The target is the HTH-type transcriptional activator hxlR from Myroides.

Target sequence: MGIKDSMSILSGKWKLHILGTLLLHDKLRFMELQRALGDISAKVLSKELRDLELNQLIYRTEIDGAVVAVEYEISPFGITLTPVIQSLANWGNTYRQEIIQQMEKNKGLKTK

Starting binder sequence: SIIDDILDEIDEGYDAADDLKDLILDFVRERRRRRRRRGGSRGDDDRDARAVSIVYSIYVSLITFLDQLKDIAELLKEAEDDDDDDDDD

The predicted pose of the binder on its target:
Amino acid sequence: MGIKDSMSILSGKWKLHILGTLLLHDKLRFMELQRALGDISAKVLSKELRDLELNQLIYRTEIDGAVVAVEYEISPFGITLTPVIQSLANWGNTYRQEIIQQMEKNKGLKTK
Amino acid sequence: SIIDDILDEIDEGYDAADDLKDLILDFVRERRRRRRRRGGSRGDDDRDARAVSIVYSIYVSLITFLDQLKDIAELLKEAEDDDDDDDDD
């Protein structure tokens, strides 16, 4: 289910914030990312990063073979979310106009 | 209700959008401070501008989408209330 998977990625409190941070800063280590996000716990950040990596939206790279020197960056696939969000906004505007048109027709029939 | 659940998801979406806006503002402030201390290079400024442009586009698109969803959800909620009143007839 492509739409459900896309909505799960877009609807999370932290996923867009993480992706935006990595777009702005290129590569960040775990603690740098945690500081940039503010109130996120290490447990929640670790879970969100694993989800994003599993969905191939970010890369995780070990520097010099040390786990303490892990860096995160947005992937080329992750960058493709930008036009997807833009298209969704455009579609939402069309759908809103359709709903408004239906409600105006119903009110017109009701009013006589 | 499904409509109330949608409105709650929309509120979470606005929170995410506010985080993106704050991200952009914090990034711009930090890069301005660094330029004053070290001076800027043209390549770094171009990269920063492109990165900001991308995140800003996401922010604007997200706000626009959420505004439309909120309007739709509120209209549907009003229609649902009108139908409930008519059921007694």

All structures here are models, and every statement about binding is a prediction drawn from them rather than a measurement.

The first design puts aspartate in place of Gln68, on the binder's second helix, and ranks worse than the starting sequence. Neither version settles reliably on the target, so contacts cannot explain the difference. The starting sequence remains the reference, the best design so far and the basis for the next mutation.

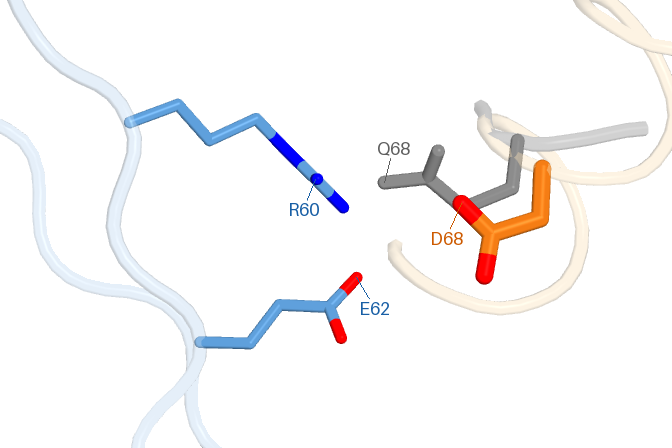
Aspartate in place of Gln68 near target Arg60 and Glu62, with the old binder overlaid on the new pose; the old side chain is gray, the new one orange and the target's residues blue. Throughout, dashed lines are the polar contacts of just the one model drawn; some don't hold up in repeat predictions, and the text doesn't count them.

With tryptophan in place of Phe27, glycine in place of Phe65 and phenylalanine in place of Leu75, the predicted effect is negative. The binder's position is still uncertain, leaving no interface to interpret, and all three mutations are dropped.

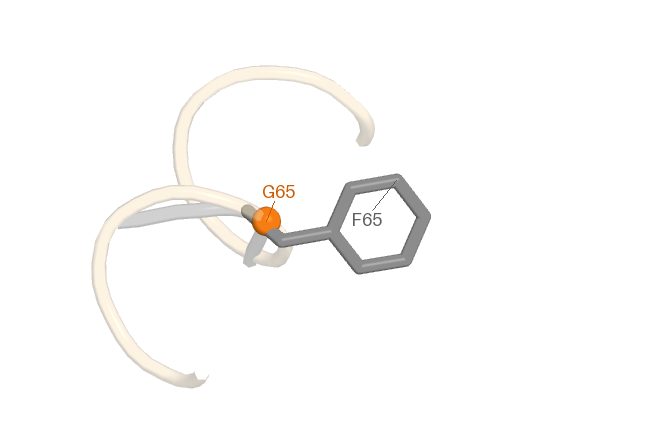
Glycine in place of Phe65, with the old binder overlaid on the new pose and no target residue close enough to draw.

The next design has glycine in place of Asp19, aspartate in place of Gln68 and arginine in place of Leu75. Predicted binding is improved, and this becomes the reference. A defined pose emerges: Gly19 on the first helix grazes the target's His17, while Asp68 on the second rests against the target's Asn93 and Arg96. Arg75 lies along the target's Ile100 and Met103, although it brings a positive charge near that of Arg96. Aspartate plausibly suits this arginine-bearing surface, but it was unfavorable alone, so the gain belongs to the combination.

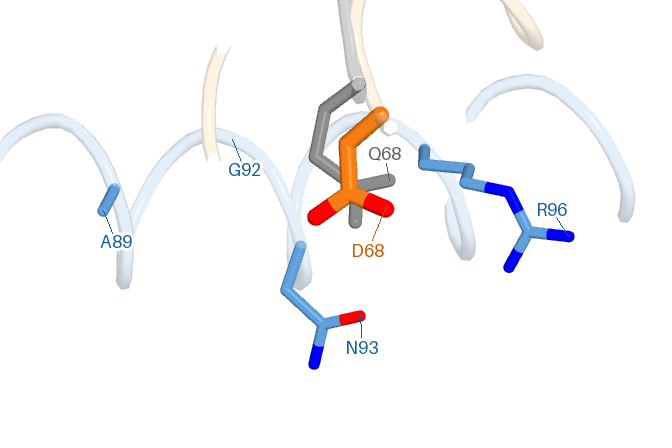
Aspartate in place of Gln68, with target Ala89, Gly92, Asn93 and Arg96.

Threonine in place of Leu23, on the first helix, is computed to be favorable and is carried forward. Leucine lay against the target's His17. Threonine keeps that contact, adds the target's Leu24 and hydrogen-bonds to its Thr21, suggesting a site suited to a small side chain with both a methyl and a hydroxyl. Along the same helix, the backbone hydrogen bond to the target's His17 passes from binder Ala16 to Gly19. Binder Glu12 and Asp15 now meet the target's Gly12 and Lys13, while binder Leu20 loses the target's Leu16.

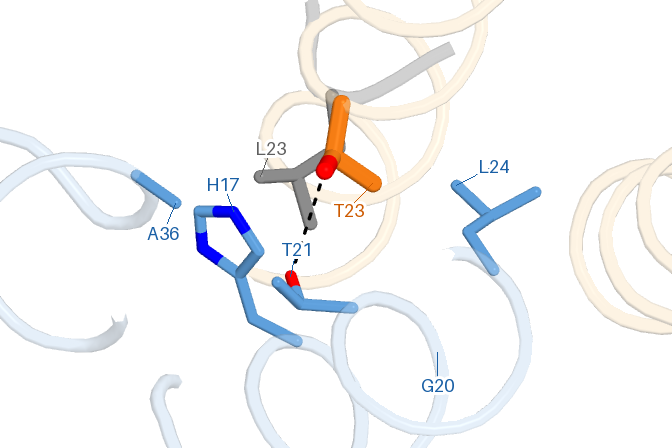
Threonine in place of Leu23, with target His17, Gly20, Thr21, Leu24 and Ala36.

A design with serine in place of Ile24 ranks far worse. The isoleucine only brushes the target's Leu24, yet without it the binder has no dependable placement. So light a contact hardly explains the loss; this hydrophobic side chain may instead help hold the binder's helices together.

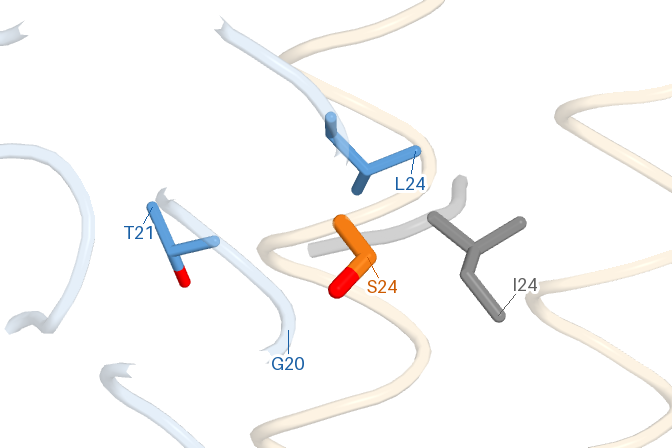
Serine in place of Ile24, overlaid on the earlier pose, with target Gly20, Thr21 and Leu24.

Leucine in place of Arg47, on the second helix, has a strongly negative predicted effect. In the reference, the arginine hydrogen-bonds to the backbone of the target's Leu23 and Leu24 and forms a salt bridge with its Asp26. Leucine can do neither, and the pose becomes uncertain. The arginine probably anchors this end of the interface, where a target helix gives way to a loop.

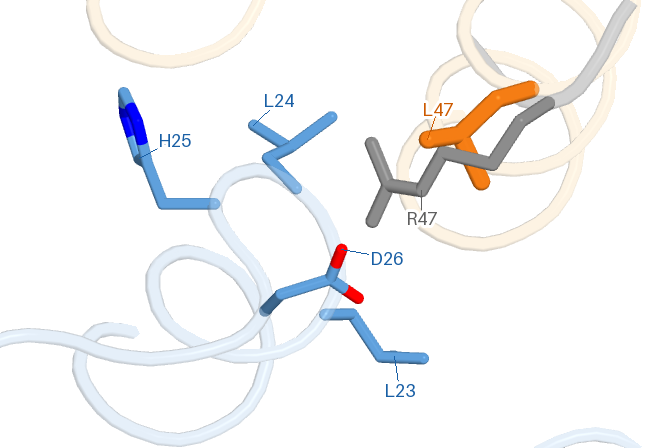
Leucine in place of Arg47, overlaid on the earlier pose, with target Leu23, Leu24, His25 and Asp26.

Predicted binding is sharply reduced by leucine in place of Val55. Valine sits on the second helix against the target's Gly20, Leu23 and Leu24, whereas the leucine design finds no reliable pose. Glycine lets a partner helix approach closely, so a longer side chain may simply not fit.

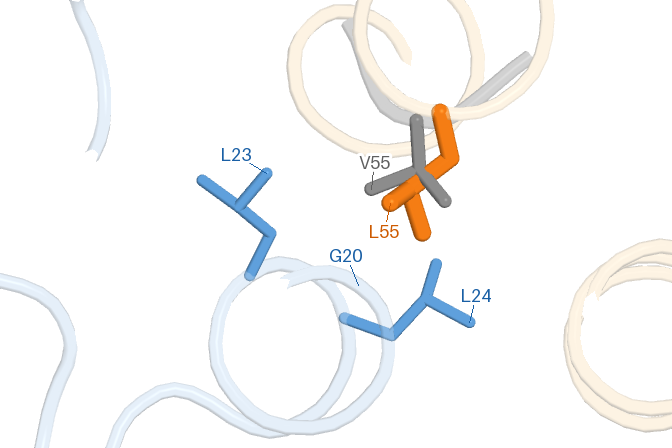
Leucine in place of Val55, with target Gly20, Leu23 and Leu24.

Aspartate in place of Glu12, on the first helix, ranks better and joins the reference. Glutamate both touched the target's Gly12 and hydrogen-bonded to its backbone. Aspartate keeps the contact and the charge but gives up the bond, so the contacts do not account for the gain. A shorter, less flexible side chain may sit more easily against this loop.

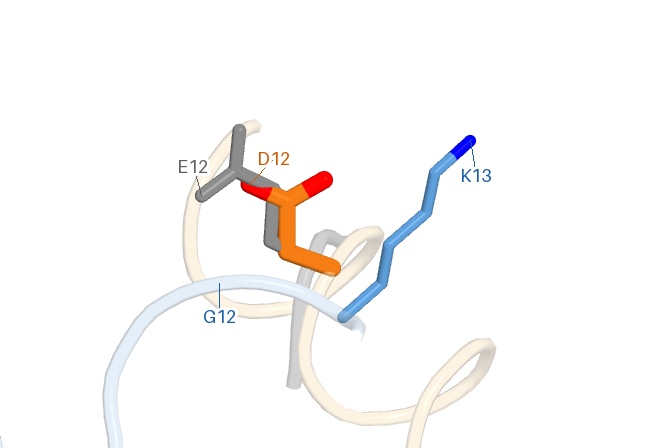
Aspartate in place of Glu12, with target Gly12 and Lys13.

With isoleucine in place of Val55, the design ranks far worse. Valine's fit against the target's Gly20, Leu23 and Leu24 gives way to an uncertain pose. Isoleucine retains valine's branching and adds just one carbon, so together with the leucine result it points to a tight limit on size.

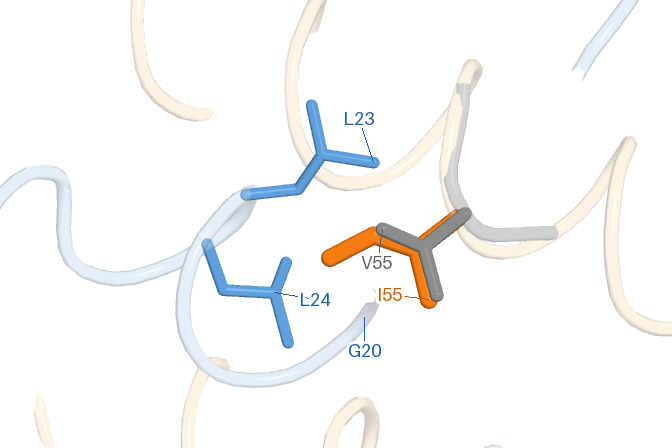
Isoleucine in place of Val55, overlaid on the earlier pose, with target Gly20, Leu23 and Leu24.

Isoleucine in place of Thr23 is computed to be highly unfavorable. It still meets the target's His17 and Leu24 but cannot hydrogen-bond to Thr21. The backbone bond to the target's His17 returns from binder Gly19 to Ala16, and binder Asp12 and Asp15 lose the target's Gly12 and Lys13, although binder Leu62 gains the target's Ile85. Since leucine and isoleucine both trail threonine, its hydroxyl and small size probably help seat the first helix.

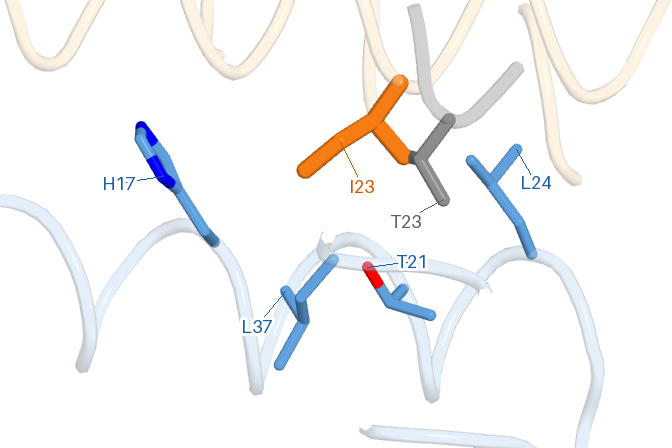
Isoleucine in place of Thr23, with target His17, Thr21, Leu24 and Leu37.

Leucine in place of Phe27, tyrosine in place of Ile72 and arginine in place of Leu76 together reduce predicted binding greatly. In the reference, Phe27 covers the target's Leu24 and His25, Ile72 lies against its Tyr95 and Arg96, and Leu76 just reaches its Met103. The new design cannot be placed with confidence. Lost aromatic surface, added bulk or the extra charge could each be responsible.

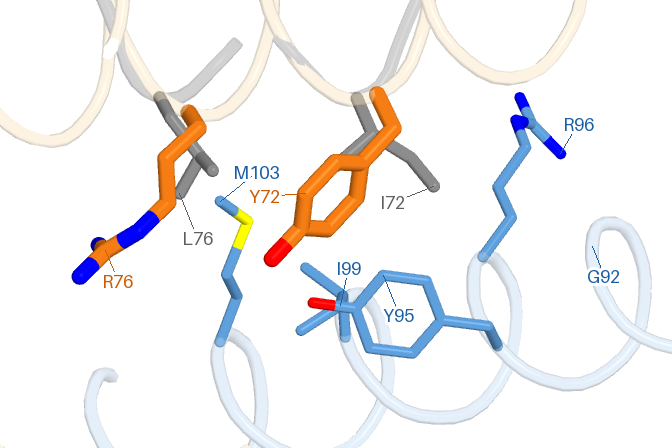
Tyrosine in place of Ile72 and arginine in place of Leu76, overlaid on the earlier pose, with target Gly92, Tyr95, Arg96, Ile99 and Met103.

For threonine in place of Glu9, glutamine in place of Ile58 and leucine in place of Ile72, the predicted effect is strongly negative. Glu9 only skims the target's Ser11 and Gly12, while Ile58 contacts its Thr82 and Ile85, and Ile72 its Tyr95 and Arg96. No clear pose survives. A polar amide may sit poorly beside the target's Ile85, but none of these mutations is isolated.

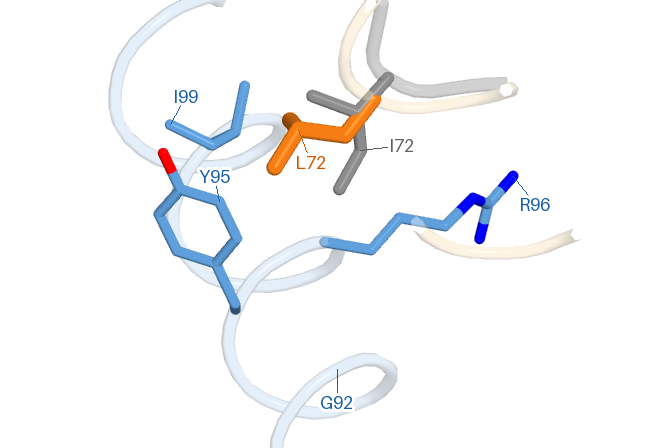
Leucine in place of Ile72, overlaid on the earlier pose, with target Gly92, Tyr95, Arg96 and Ile99.

Valine in place of Ile72 improves predicted binding and is kept. Though smaller, it retains the target's Tyr95 and Arg96 and adds Ile99. Binder Thr64 and Asp68 also gain the target's Ala89 and Gly92, and binder Leu20 gains its His17. Removing one carbon seems to let the second helix settle closer, which is consistent with the poor showing of the designs carrying tyrosine or leucine here.

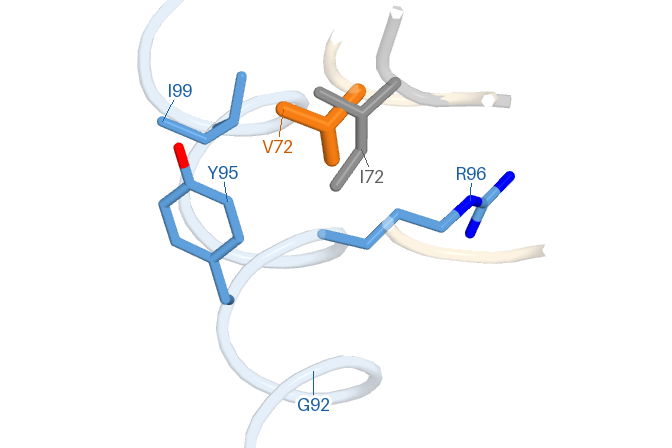
Valine in place of Ile72, with target Gly92, Tyr95, Arg96 and Ile99.

A design combining leucine in place of Ile24, phenylalanine in place of Ile58 and asparagine in place of Ser61 ranks far worse. The original residues make modest contacts with the target's Leu24, Thr82 and Ile85, respectively, and the new design has no trustworthy pose. Phenylalanine could crowd the interface, but the cause cannot be assigned to one mutation.

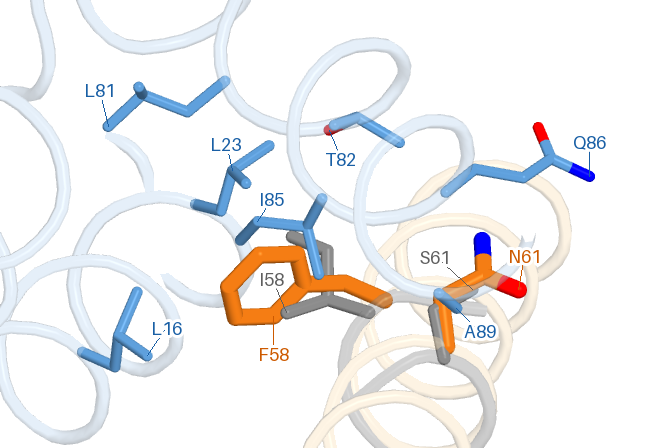
Phenylalanine in place of Ile58 and asparagine in place of Ser61, overlaid on the earlier pose, with target Leu16, Leu23, Leu81, Thr82, Ile85, Gln86 and Ala89.

Threonine in place of Tyr56, on the second helix, is computed to be very unfavorable. Neither residue touches the target consistently. Binder Phe65 gains the target's Trp91 and binder Asp12 loses its Gly12, shifts that explain little of so large a drop. The tyrosine may support the binder's own fold.

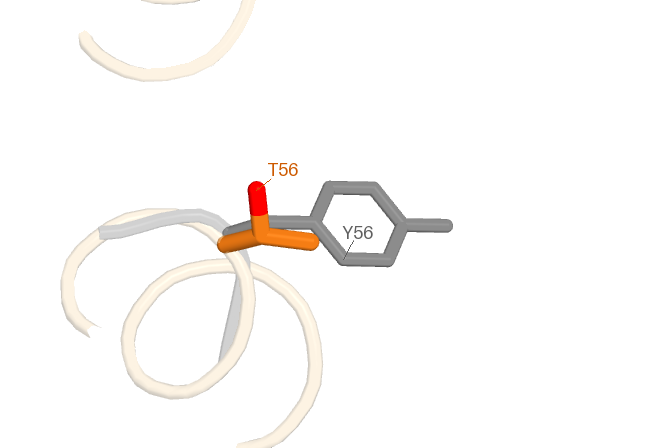
Threonine in place of Tyr56, with no target residue close enough to draw.

With glycine in place of Leu20, predicted binding is much reduced. The leucine reaches from the first helix to the target's Leu16 and His17, and without it the pose is unresolved. Glycine removes that hydrophobic surface and may also loosen the helix.

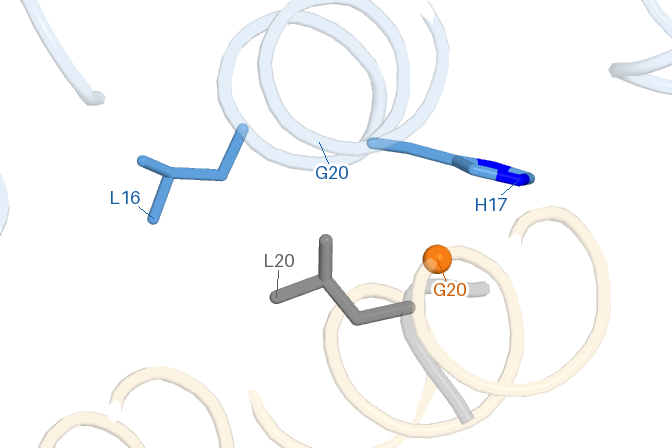
Glycine in place of Leu20, overlaid on the earlier pose, with target Leu16, His17 and Gly20.

Tyrosine in place of Ala16 ranks far worse. Alanine tucks against the target's Lys13, whereas the tyrosine design has no settled position. There is probably too little room for a ring where the first helix passes this loop.

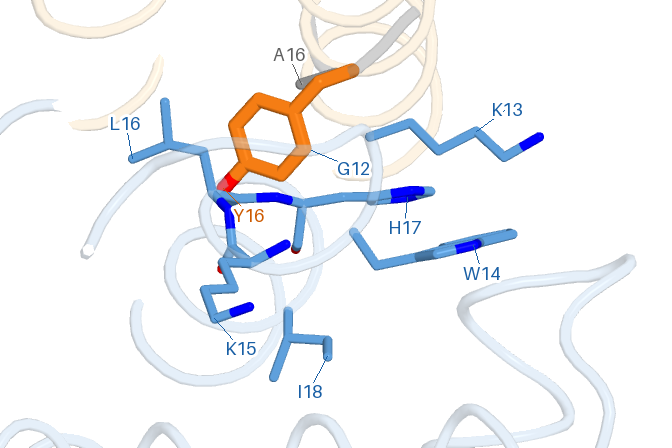
Tyrosine in place of Ala16, overlaid on the earlier pose, with target Gly12 through Ile18.

Tyrosine in place of Arg31, leucine in place of Ile54 and glutamate in place of Phe65 have a large negative predicted effect. In the reference, Arg31 grazes the target's His25, Ile54 meets its Leu23, and Phe65 spreads over its Leu88, Ala89 and Gly92. The mutations leave the pose in doubt. Putting a charge on the nonpolar patch beneath Phe65 is a plausible cause, though it is not tested alone.

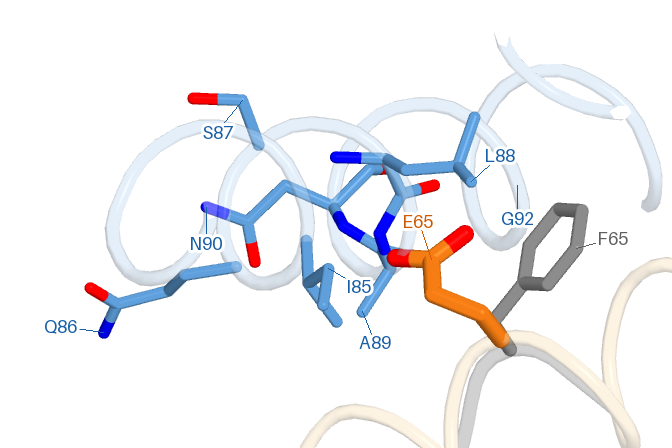
Glutamate in place of Phe65, overlaid on the earlier pose, with target Ile85 through Asn90 and Gly92.

With leucine in place of Gly13, asparagine in place of Ser61 and methionine in place of Leu69, predicted binding is improved, and all three are kept. Gly13 had no lasting contact, whereas leucine lightly touches the target's Leu10, Gly12 and Leu16. Asn61 extends serine's contact with the target's Ile85 to Gln86 and Ala89. Met69 lies against the target's Gly92 and Tyr95, where leucine only brushed Tyr95. Each seems to fill spare room, but the credit is shared. Asn61 is evidently tolerated here, which shifts suspicion for the earlier loss toward its companions at positions 24 and 58.

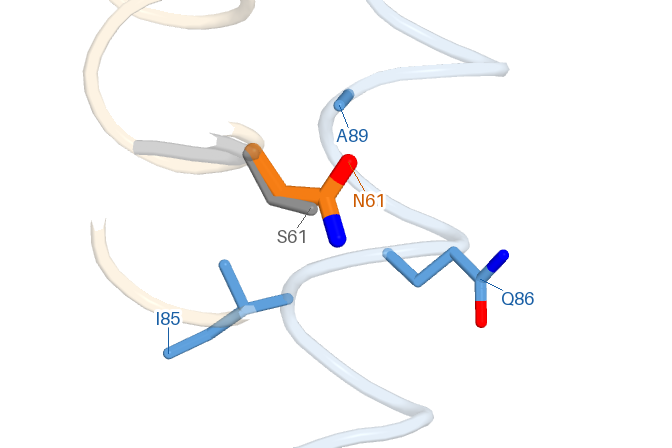
Asparagine in place of Ser61, with target Ile85, Gln86 and Ala89.

This design is the best overall, ranking far better than the start and having a confidently predicted interface.

Final binder sequence: SIIDDILDEIDDLYDAADGLKDTILDFVRERRRRRRRRGGSRGDDDRDARAVSIVYSIYVNLITFLDDMKDVAERLKEAEDDDDDDDDD

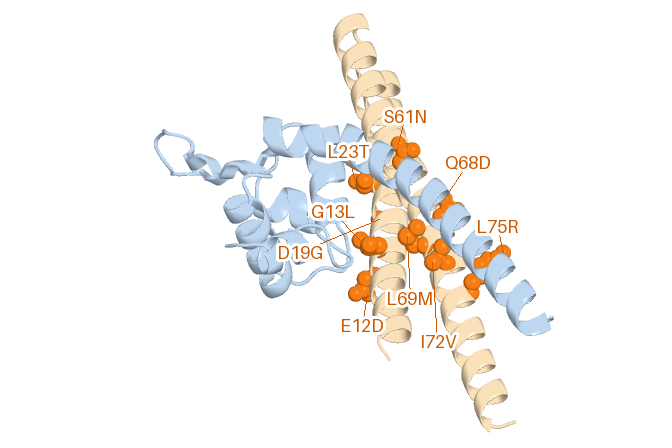
The final complex, with the target pale blue, the binder pale orange and side chains that differ from the start as orange spheres.

The predictions favor two binder helices fitted closely against the target. On the first, they favor aspartate at 12 and a small alanine at 16 beside the target's Gly12 and Lys13, leucine at 20 against its Leu16 and His17, and threonine at 23 bonding to its Thr21. On the second, they favor arginine at 47 for the target's Asp26 and nearby backbone, and compact valines at 55 and 72, facing its Gly20 and Tyr95 regions.

Support is less direct for Phe27, Ile58 and Phe65 as nonpolar contacts, for Gly19, Leu13, Asn61, Met69 and Arg75, and for Asp68, which joins binder Asp71 in salt bridges to the target's Arg96. The predictions argue against added bulk at binder positions 16, 55 and 72, against purely hydrophobic replacements at 23 and 47, and against stripping the side chain at 20. They also favor keeping binder Ile24 and Tyr56, despite how little either touches the target.